The surface this nanobody covers is a patch of helices and a neighbouring loop on a Sel1 repeat-containing protein from Chromatiales. The structures and effects described here are computational: a prediction, not an experiment, decides each verdict.

Target sequence: MDLTHWADIGEPMAQGELGLMLLQAGQPERAIHWLEQAAKREDPDAMHWLGRCYICGEGVEADESLGLSWITRAAARGHLISQRQVAELGV

Starting nanobody: QVQLVQSGGGLVQAGGSLRLSCAASVRISSRSKMGWYRQAPGKQRELVADIISEVLTDYADSGKGRFTISRDNAKNTVYLQMNRLKPEDTAVYYCHAFIRGVPNGQAWGQGTQVTVSS

This is the structural model for those sequences.
């Protein structure tokens, strides 16, 4: 309840958390809405999850180049999992 | 239609280990996502782990450090190794695949019960 309120008024961490919850609930189209808003505010978790959605086409039309760009930007913002994945992919 | 055939699961004492397997009926691209969800009584289905290719692995916090997802692309199979099981891990575990570039390319396994006794 409070999470939805904070997401609605634009708090980026709340938007990222709501997006992840929607992904985990199997509602990826709704998740993309929130993940994109949080990722535009450079929330590293949202950048990471949004990137994965674009790579496999979950909730959006697949765009591997865009998805890899989001993961690389998450790594640049200190996201540890993204940093490991970027290093292993050689991008 | 892609069918997912799950195996593994069952009853185990706390601290024990189980390995879940899930084989797809057709070849699945390495760029497709495979993973595991679980649903405990009275709770929403939640992600446990997923994998794209062999590298893009992600884990939910509840099983982090105890669970390992892996994938054998030659066998079209994804595995979940679950160690140090706790009663809180008791749930029905579902295999999931999201198949890139295929209309209606999402598939779910039938589920397997995992019960962890104290």
């Amino acid at each position: 309840m409070d999470l939805t309120h904070w997401a609605d008024i634009g708090e980026p961490m709340a938007q990222g958390e709501l997006g992840l919850m929607l992904l985990q609930a199997g509602q990826p189209e709704r998740a993309i809405h929130w993940l994109e808003q949080a990722a535009k505010r450079e929330d590293p978790d949202a950048m990471h999850w949004l990137g994965r959605c674009y790579i496999c086409g979950e909730g959006v039309e697949a765009d591997e180049s865009l998805g890899l760009s989001w993961i690389t930007r998450a790594a640049a913002r200190g996201h540890l999992i993204s940093q490991r994945q970027v290093a292993e992919l050689g991008v | 239609q892609v069918q997912l055939v799950q195996s593994g699961g069952g009853l185990v004492q706390a601290g024990g280990s189980l390995r879940l397997s899930c084989a797809a009926s057709v070849r699945i691209s390495s760029r497709s996502k495979m993973g595991w969800y679980r649903q405990a009584p009275g709770k929403q289905r939640e992600l446990v782990a997923d994998i794209i290719s062999e590298v893009l692995t992600d884990y939910a916090d509840s099983g982090k450090g105890r669970f390992t997802i892996s994938r054998d692309n030659a066998k079209n199979t994804v595995y979940l190794q679950m160690n140090r099981l706790k009663p809180e891990d008791t749930a029905v575990y579902y295999c999931h695949a999201f198949i890139r570039g295929v209309p209606n390319g999402q598939a779910w396994g039938q589920g397997t019960q995992v019960t962890v006794s104290s």

Numbering runs sequentially along each chain, without an antibody scheme, and substitutions always refer to the binder. At the start, CDR2 lies against the helices around target Arg52 and Gln85, while CDR1 and CDR3 meet target Cys56, Glu58 and Glu64. Each mutant is made from, and compared with, the best design so far, called the incumbent.

The first mutant, p.Leu56Gln in CDR2, should bind less tightly than the incumbent. Leucine rests against target Gln85 while its backbone hydrogen-bonds to target Arg52. With glutamine, no reliable complex is predicted, suggesting that this spot prefers a nonpolar side chain.

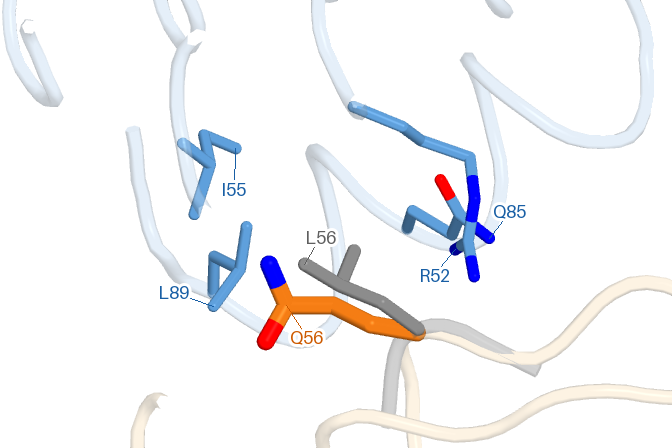
The p.Leu56Gln site near target Arg52, Ile55, Gln85 and Leu89, with the old side chain gray, the new one orange and target residues blue, as in all close-ups. Dashes in these pictures mark polar contacts in a single prediction; the text follows the consensus of the predictions, so the two can differ.

When p.Arg100Asn is introduced in CDR3, the predicted complex is about as tight as before. Asparagine still touches target Cys56 but gives up arginine's contact with target Ala62 and its salt bridge to target Glu64. That charge pair appears dispensable, though the incumbent stays.

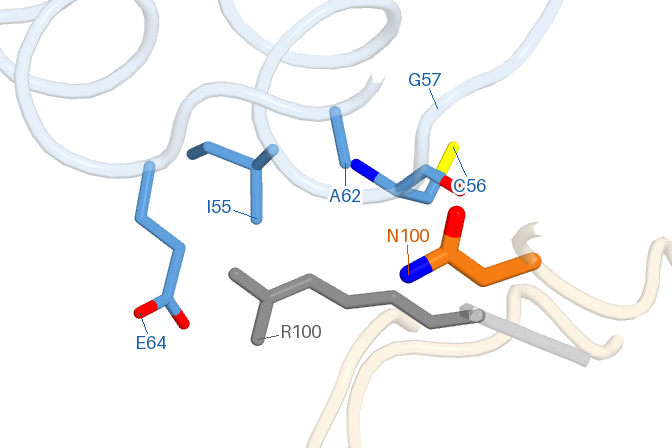
The p.Arg100Asn substitution beside target Cys56, Ala62 and Glu64.

Our model estimates that p.Val55Phe/p.Thr57Asn leaves binding essentially unchanged. Phenylalanine extends valine's contact with target Glu88 to Leu89, and asparagine preserves the backbone hydrogen bond to target Gln85. The extra contact brings no net benefit, and neither substitution is kept.

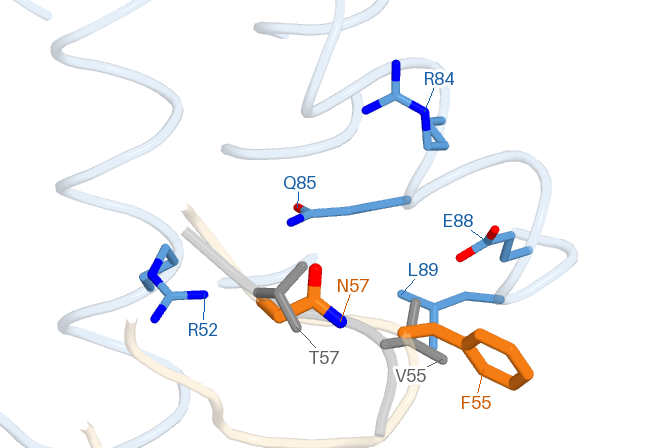
The p.Val55Phe/p.Thr57Asn pair near target Gln85, Glu88 and Leu89.

The p.Lys33Phe mutant probably binds worse, according to the model. This CDR1 lysine leans on target Cys56 and forms a salt bridge with target Glu58. Phenylalanine yields no dependable binding pose, plausibly because a bulky, uncharged ring cannot partner the carboxylate.

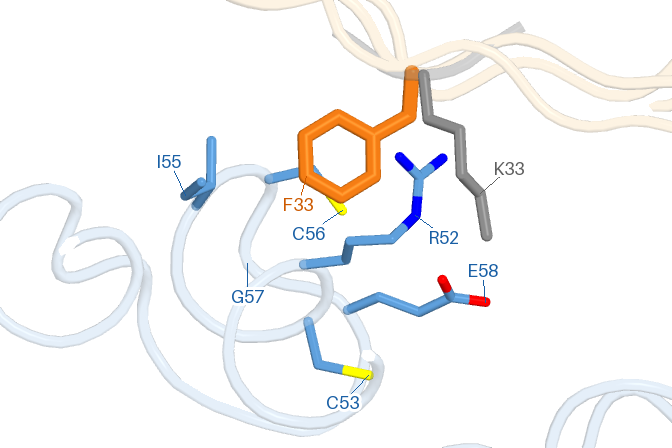
The p.Lys33Phe site near target Cys56 and Glu58.

Our calculations indicate that p.Asp58Glu/p.Gln106Tyr favors complex formation. Binder Glu58 retains aspartate's bonds to target His48 and Arg52, trades contact with target Trp49 for Ile81, and adds a hydrogen bond to target Gln85. In CDR3, Gln106 had no lasting contact, whereas tyrosine lies against target Leu23, Gly26 and Glu58, hydrogen-bonding to the Leu23 backbone and to Glu58. Binder Asp61 also gains a salt bridge to target Arg84. Credit cannot be divided here, and both substitutions enter the new incumbent.

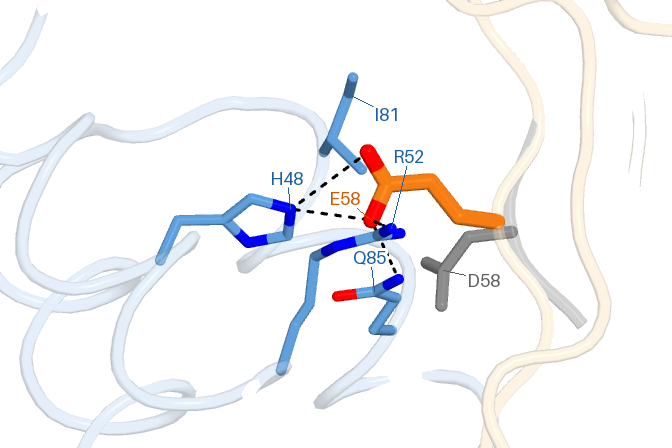
The p.Asp58Glu substitution among target His48, Arg52, Ile81 and Gln85.

The p.Tyr106Phe mutant should bind less tightly than this incumbent. Without the hydroxyl, the ring loses its hydrogen bonds to target Leu23 and Glu58 and only grazes target Gly26. The hydroxyl seems to hold the ring in place, so tyrosine remains.

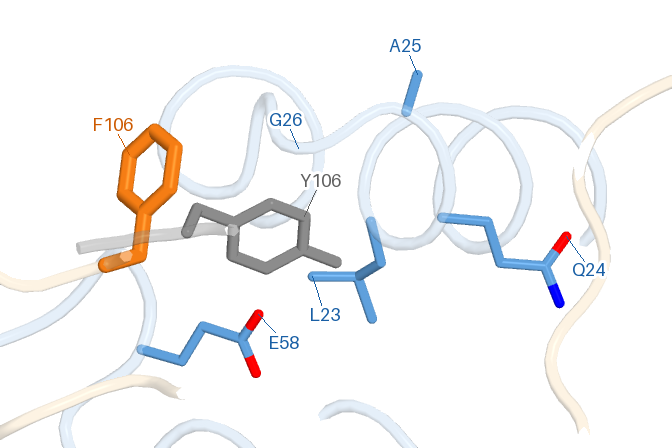
The p.Tyr106Phe substitution near target Leu23, Gly26 and Glu58.

With p.Thr57Ala, the modelled complex is tighter. Alanine makes the same backbone hydrogen bond to target Gln85, so the local contacts do not explain the gain. Elsewhere, binder Val55 settles against target Glu88 and Leu89, and binder Lys33 no longer sits close to the like-charged target Arg52, hinting at a small repositioning. Ala57 is carried forward.

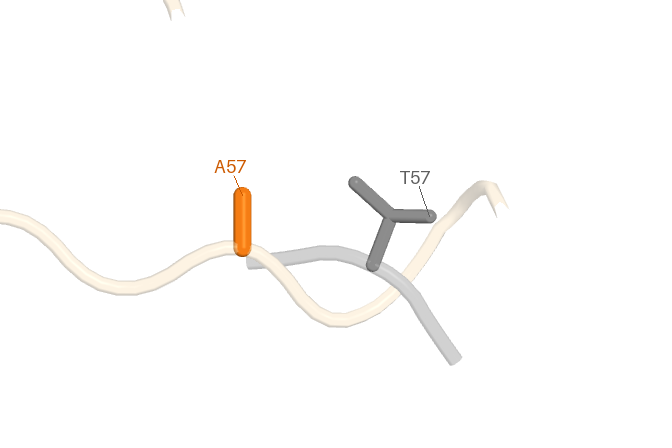
The p.Thr57Ala substitution, with no target residue close enough to be drawn.

Our model estimates that p.Asp50Tyr greatly diminishes binding. This CDR2 aspartate forms a salt bridge with target Arg52, and with tyrosine the model cannot place the binder convincingly. Lost charge, added bulk or both could be responsible.

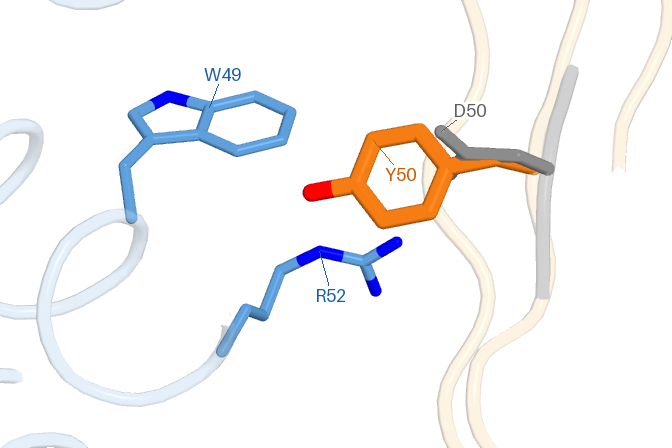
The p.Asp50Tyr site near target Trp49 and Arg52.

The p.Phe98Arg mutant is predicted to bind far worse. In CDR3, phenylalanine covers target Cys56, Gly57 and Glu58. Arginine offers just a hydrogen bond to the Gly57 backbone, and binder Tyr106 loses its bond to target Glu58. Despite the nearby acid, this stretch seems to suit a flat, nonpolar ring better than a positive charge.

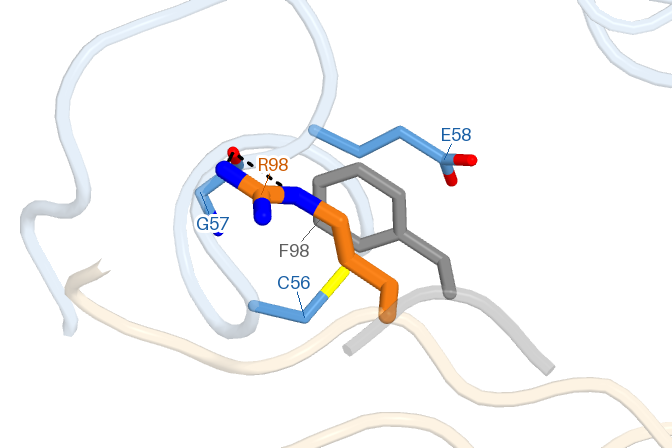
The p.Phe98Arg substitution against target Cys56, Gly57 and Glu58.

Our calculations indicate that p.Arg31Asn/p.Glu58Asp favors association. In CDR1, asparagine replaces the salt bridge to target Glu64 with a hydrogen bond and also touches target Ile55. The restored binder Asp58 keeps the contacts with target His48, Trp49 and Arg52 and picks up a hydrogen bond to target Gln85. Either substitution could be the cause, and the pair becomes the incumbent.

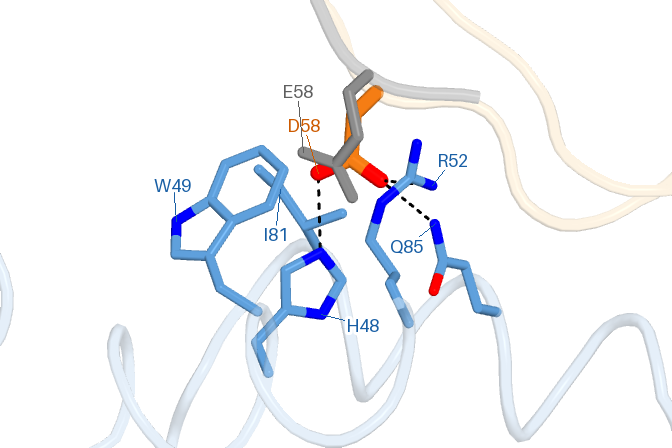
The p.Glu58Asp substitution among target His48, Trp49, Arg52 and Gln85.

The p.Leu56Lys/p.Phe98Tyr mutant should bind much less tightly. It alters both the leucine against target Gln85 and the ring over target Cys56, Gly57 and Glu58, and no credible pose emerges. Both sites become more polar, but this mutant cannot separate their effects.

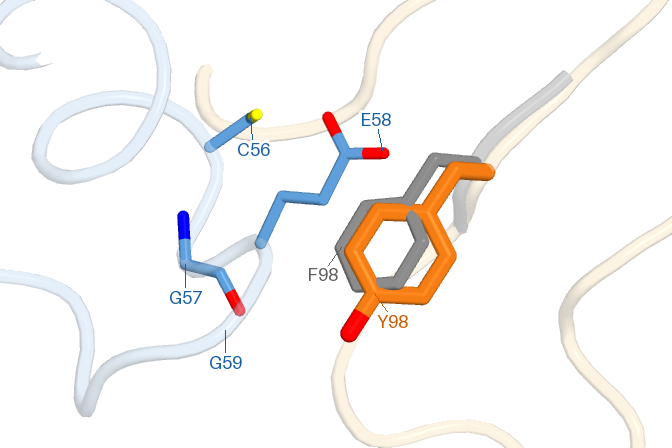
The p.Phe98Tyr site near target Cys56, Gly57 and Glu58.

When p.Leu56Lys is introduced alone, the predicted complex is far weaker, again without a reliable pose. Lysine therefore suffices to explain the previous result, leaving Tyr98 unjudged. As with glutamine, a polar group probably fits poorly where leucine sits near target Ile55 and Leu89, and target Arg52 may also repel the charge.

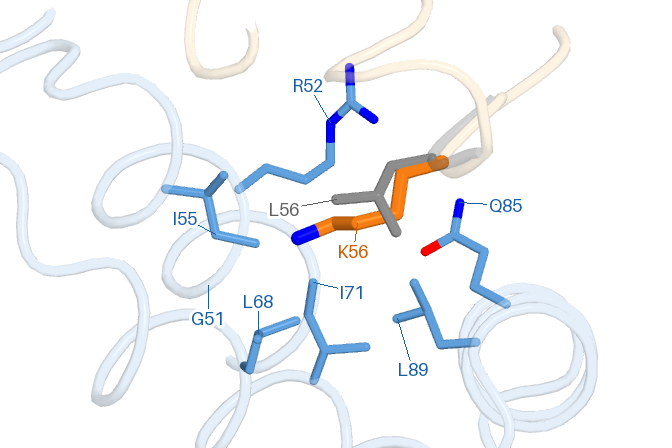
The p.Leu56Lys site near target Arg52, Ile55, Gln85 and Leu89.

Our model estimates that p.Arg100Ser boosts binding. Serine gives up the links to target Ala62 and Glu64 but stays against target Cys56 and hydrogen-bonds to its backbone. Binder Asn31 meanwhile switches its hydrogen bond from target Glu64 to the Ile55 backbone. Asparagine at position 100 was neutral in an earlier background and lacked serine's bond, so a close polar fit may matter more than simply removing arginine. Ser100 joins the incumbent.

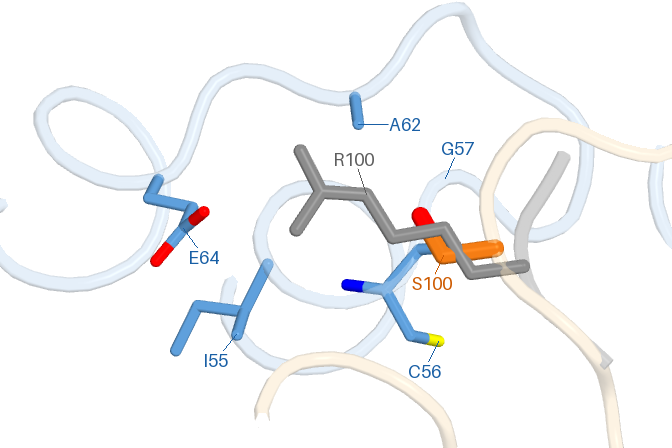
The p.Arg100Ser substitution beside target Ile55, Cys56 and Glu64.

The p.Ala57Pro/p.Tyr106Gln mutant probably binds far worse, by our calculations. Proline keeps the backbone bond to target Gln85, but binder Asp58 loses its own bond to that residue, and binder Val55 leaves target Glu88. Glutamine abandons tyrosine's hold on target Glu58. That loss echoes p.Tyr106Phe, although proline's rigidity may contribute too.

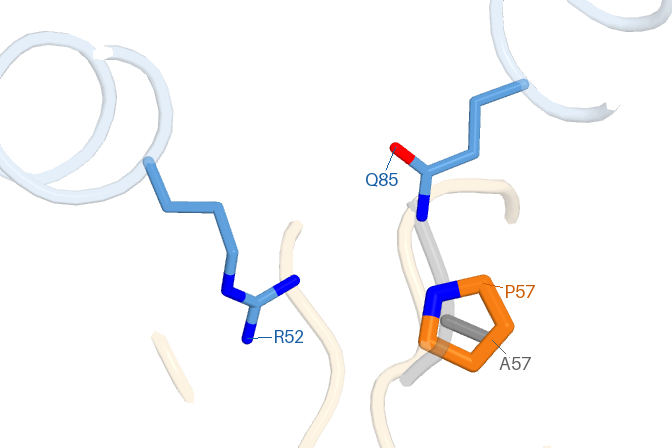
The p.Ala57Pro substitution near target Arg52 and Gln85.

Our calculations indicate that p.Asp58Glu/p.Ser100Phe strongly disfavors complex formation. No trustworthy pose is found to compare with aspartate's network around target Arg52 or serine's bond to target Cys56. Glutamate was accommodated earlier, which casts suspicion on the bulky phenylalanine, but neither is tested alone.

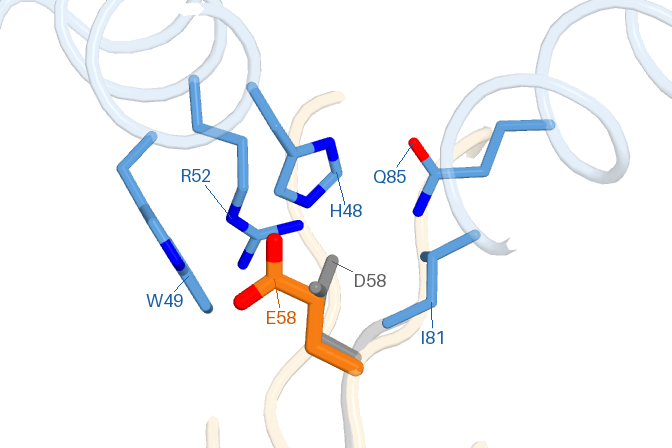
The p.Asp58Glu site near target His48, Trp49, Arg52 and Gln85.

The p.Leu56Lys/p.Asp58Glu mutant should bind much less tightly than the incumbent. Leucine, now touching target Leu89 as well as Gln85, is replaced together with the aspartate beside target Arg52, and the binder's placement becomes uncertain. Lysine had this effect by itself, so little is learned about glutamate.

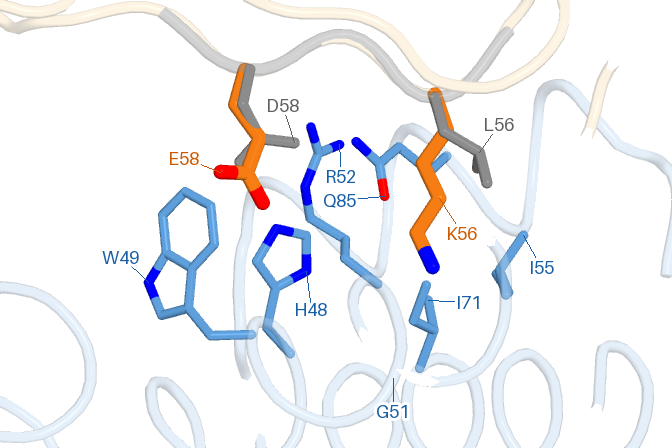
The p.Leu56Lys/p.Asp58Glu sites near target His48, Arg52, Ile55 and Gln85.

With p.Ile52Val/p.Phe98Gly, the modelled complex is far weaker. Binder Ile52 in CDR2 rests on target Arg52 and Cys56, and binder Phe98 also covers Cys56. Shrinking both leaves no convincing pose, presumably through lost nonpolar surface, though the share of each is unknown.

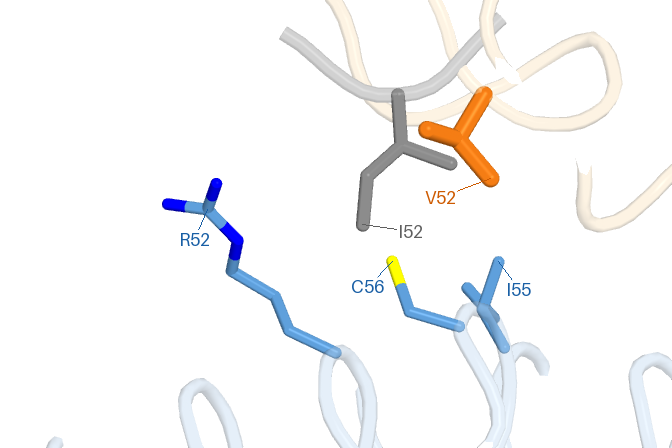
The p.Ile52Val site near target Arg52, Ile55 and Cys56.

The best design overall is the incumbent established by p.Arg100Ser. It differs from the start by p.Arg31Asn/p.Thr57Ala/p.Arg100Ser/p.Gln106Tyr, has a confidently modelled interface, and is predicted to bind far better than the starting nanobody.

Final sequence: QVQLVQSGGGLVQAGGSLRLSCAASVRISSNSKMGWYRQAPGKQRELVADIISEVLADYADSGKGRFTISRDNAKNTVYLQMNRLKPEDTAVYYCHAFISGVPNGYAWGQGTQVTVSS

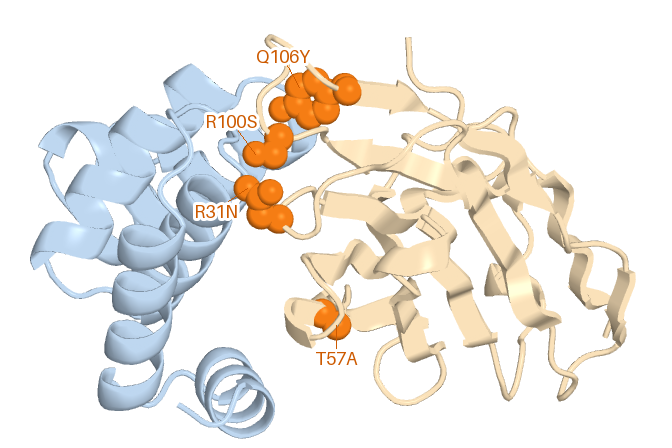
The final complex, with the target pale blue, the binder pale orange and side chains that differ from the start as orange spheres.

For this target, the predictions favor acidic side chains at binder positions 50 and 58 around target Arg52, with Asp58 also reaching target His48, Trp49 and Gln85. They favor nonpolar contact from binder Leu56 against target Gln85 and Leu89, and from binder Phe98 over target Cys56 to Glu58, with binder Ile52 alongside. Target Glu58 is best served by a positive charge at binder position 33 and a hydroxyl-bearing ring at 106.

Compact side chains do well elsewhere in the models: alanine at binder position 57, which binds through its backbone, serine at 100 and, less certainly, asparagine at 31. The last two bond to the backbone of target Cys56 and Ile55, and salt bridges to target Glu64 appear unnecessary. The predictions argue against polar or charged replacements at binder position 56, arginine at 98, aromatic rings in place of the charges at 33 and 50, and removing the hydroxyl at 106.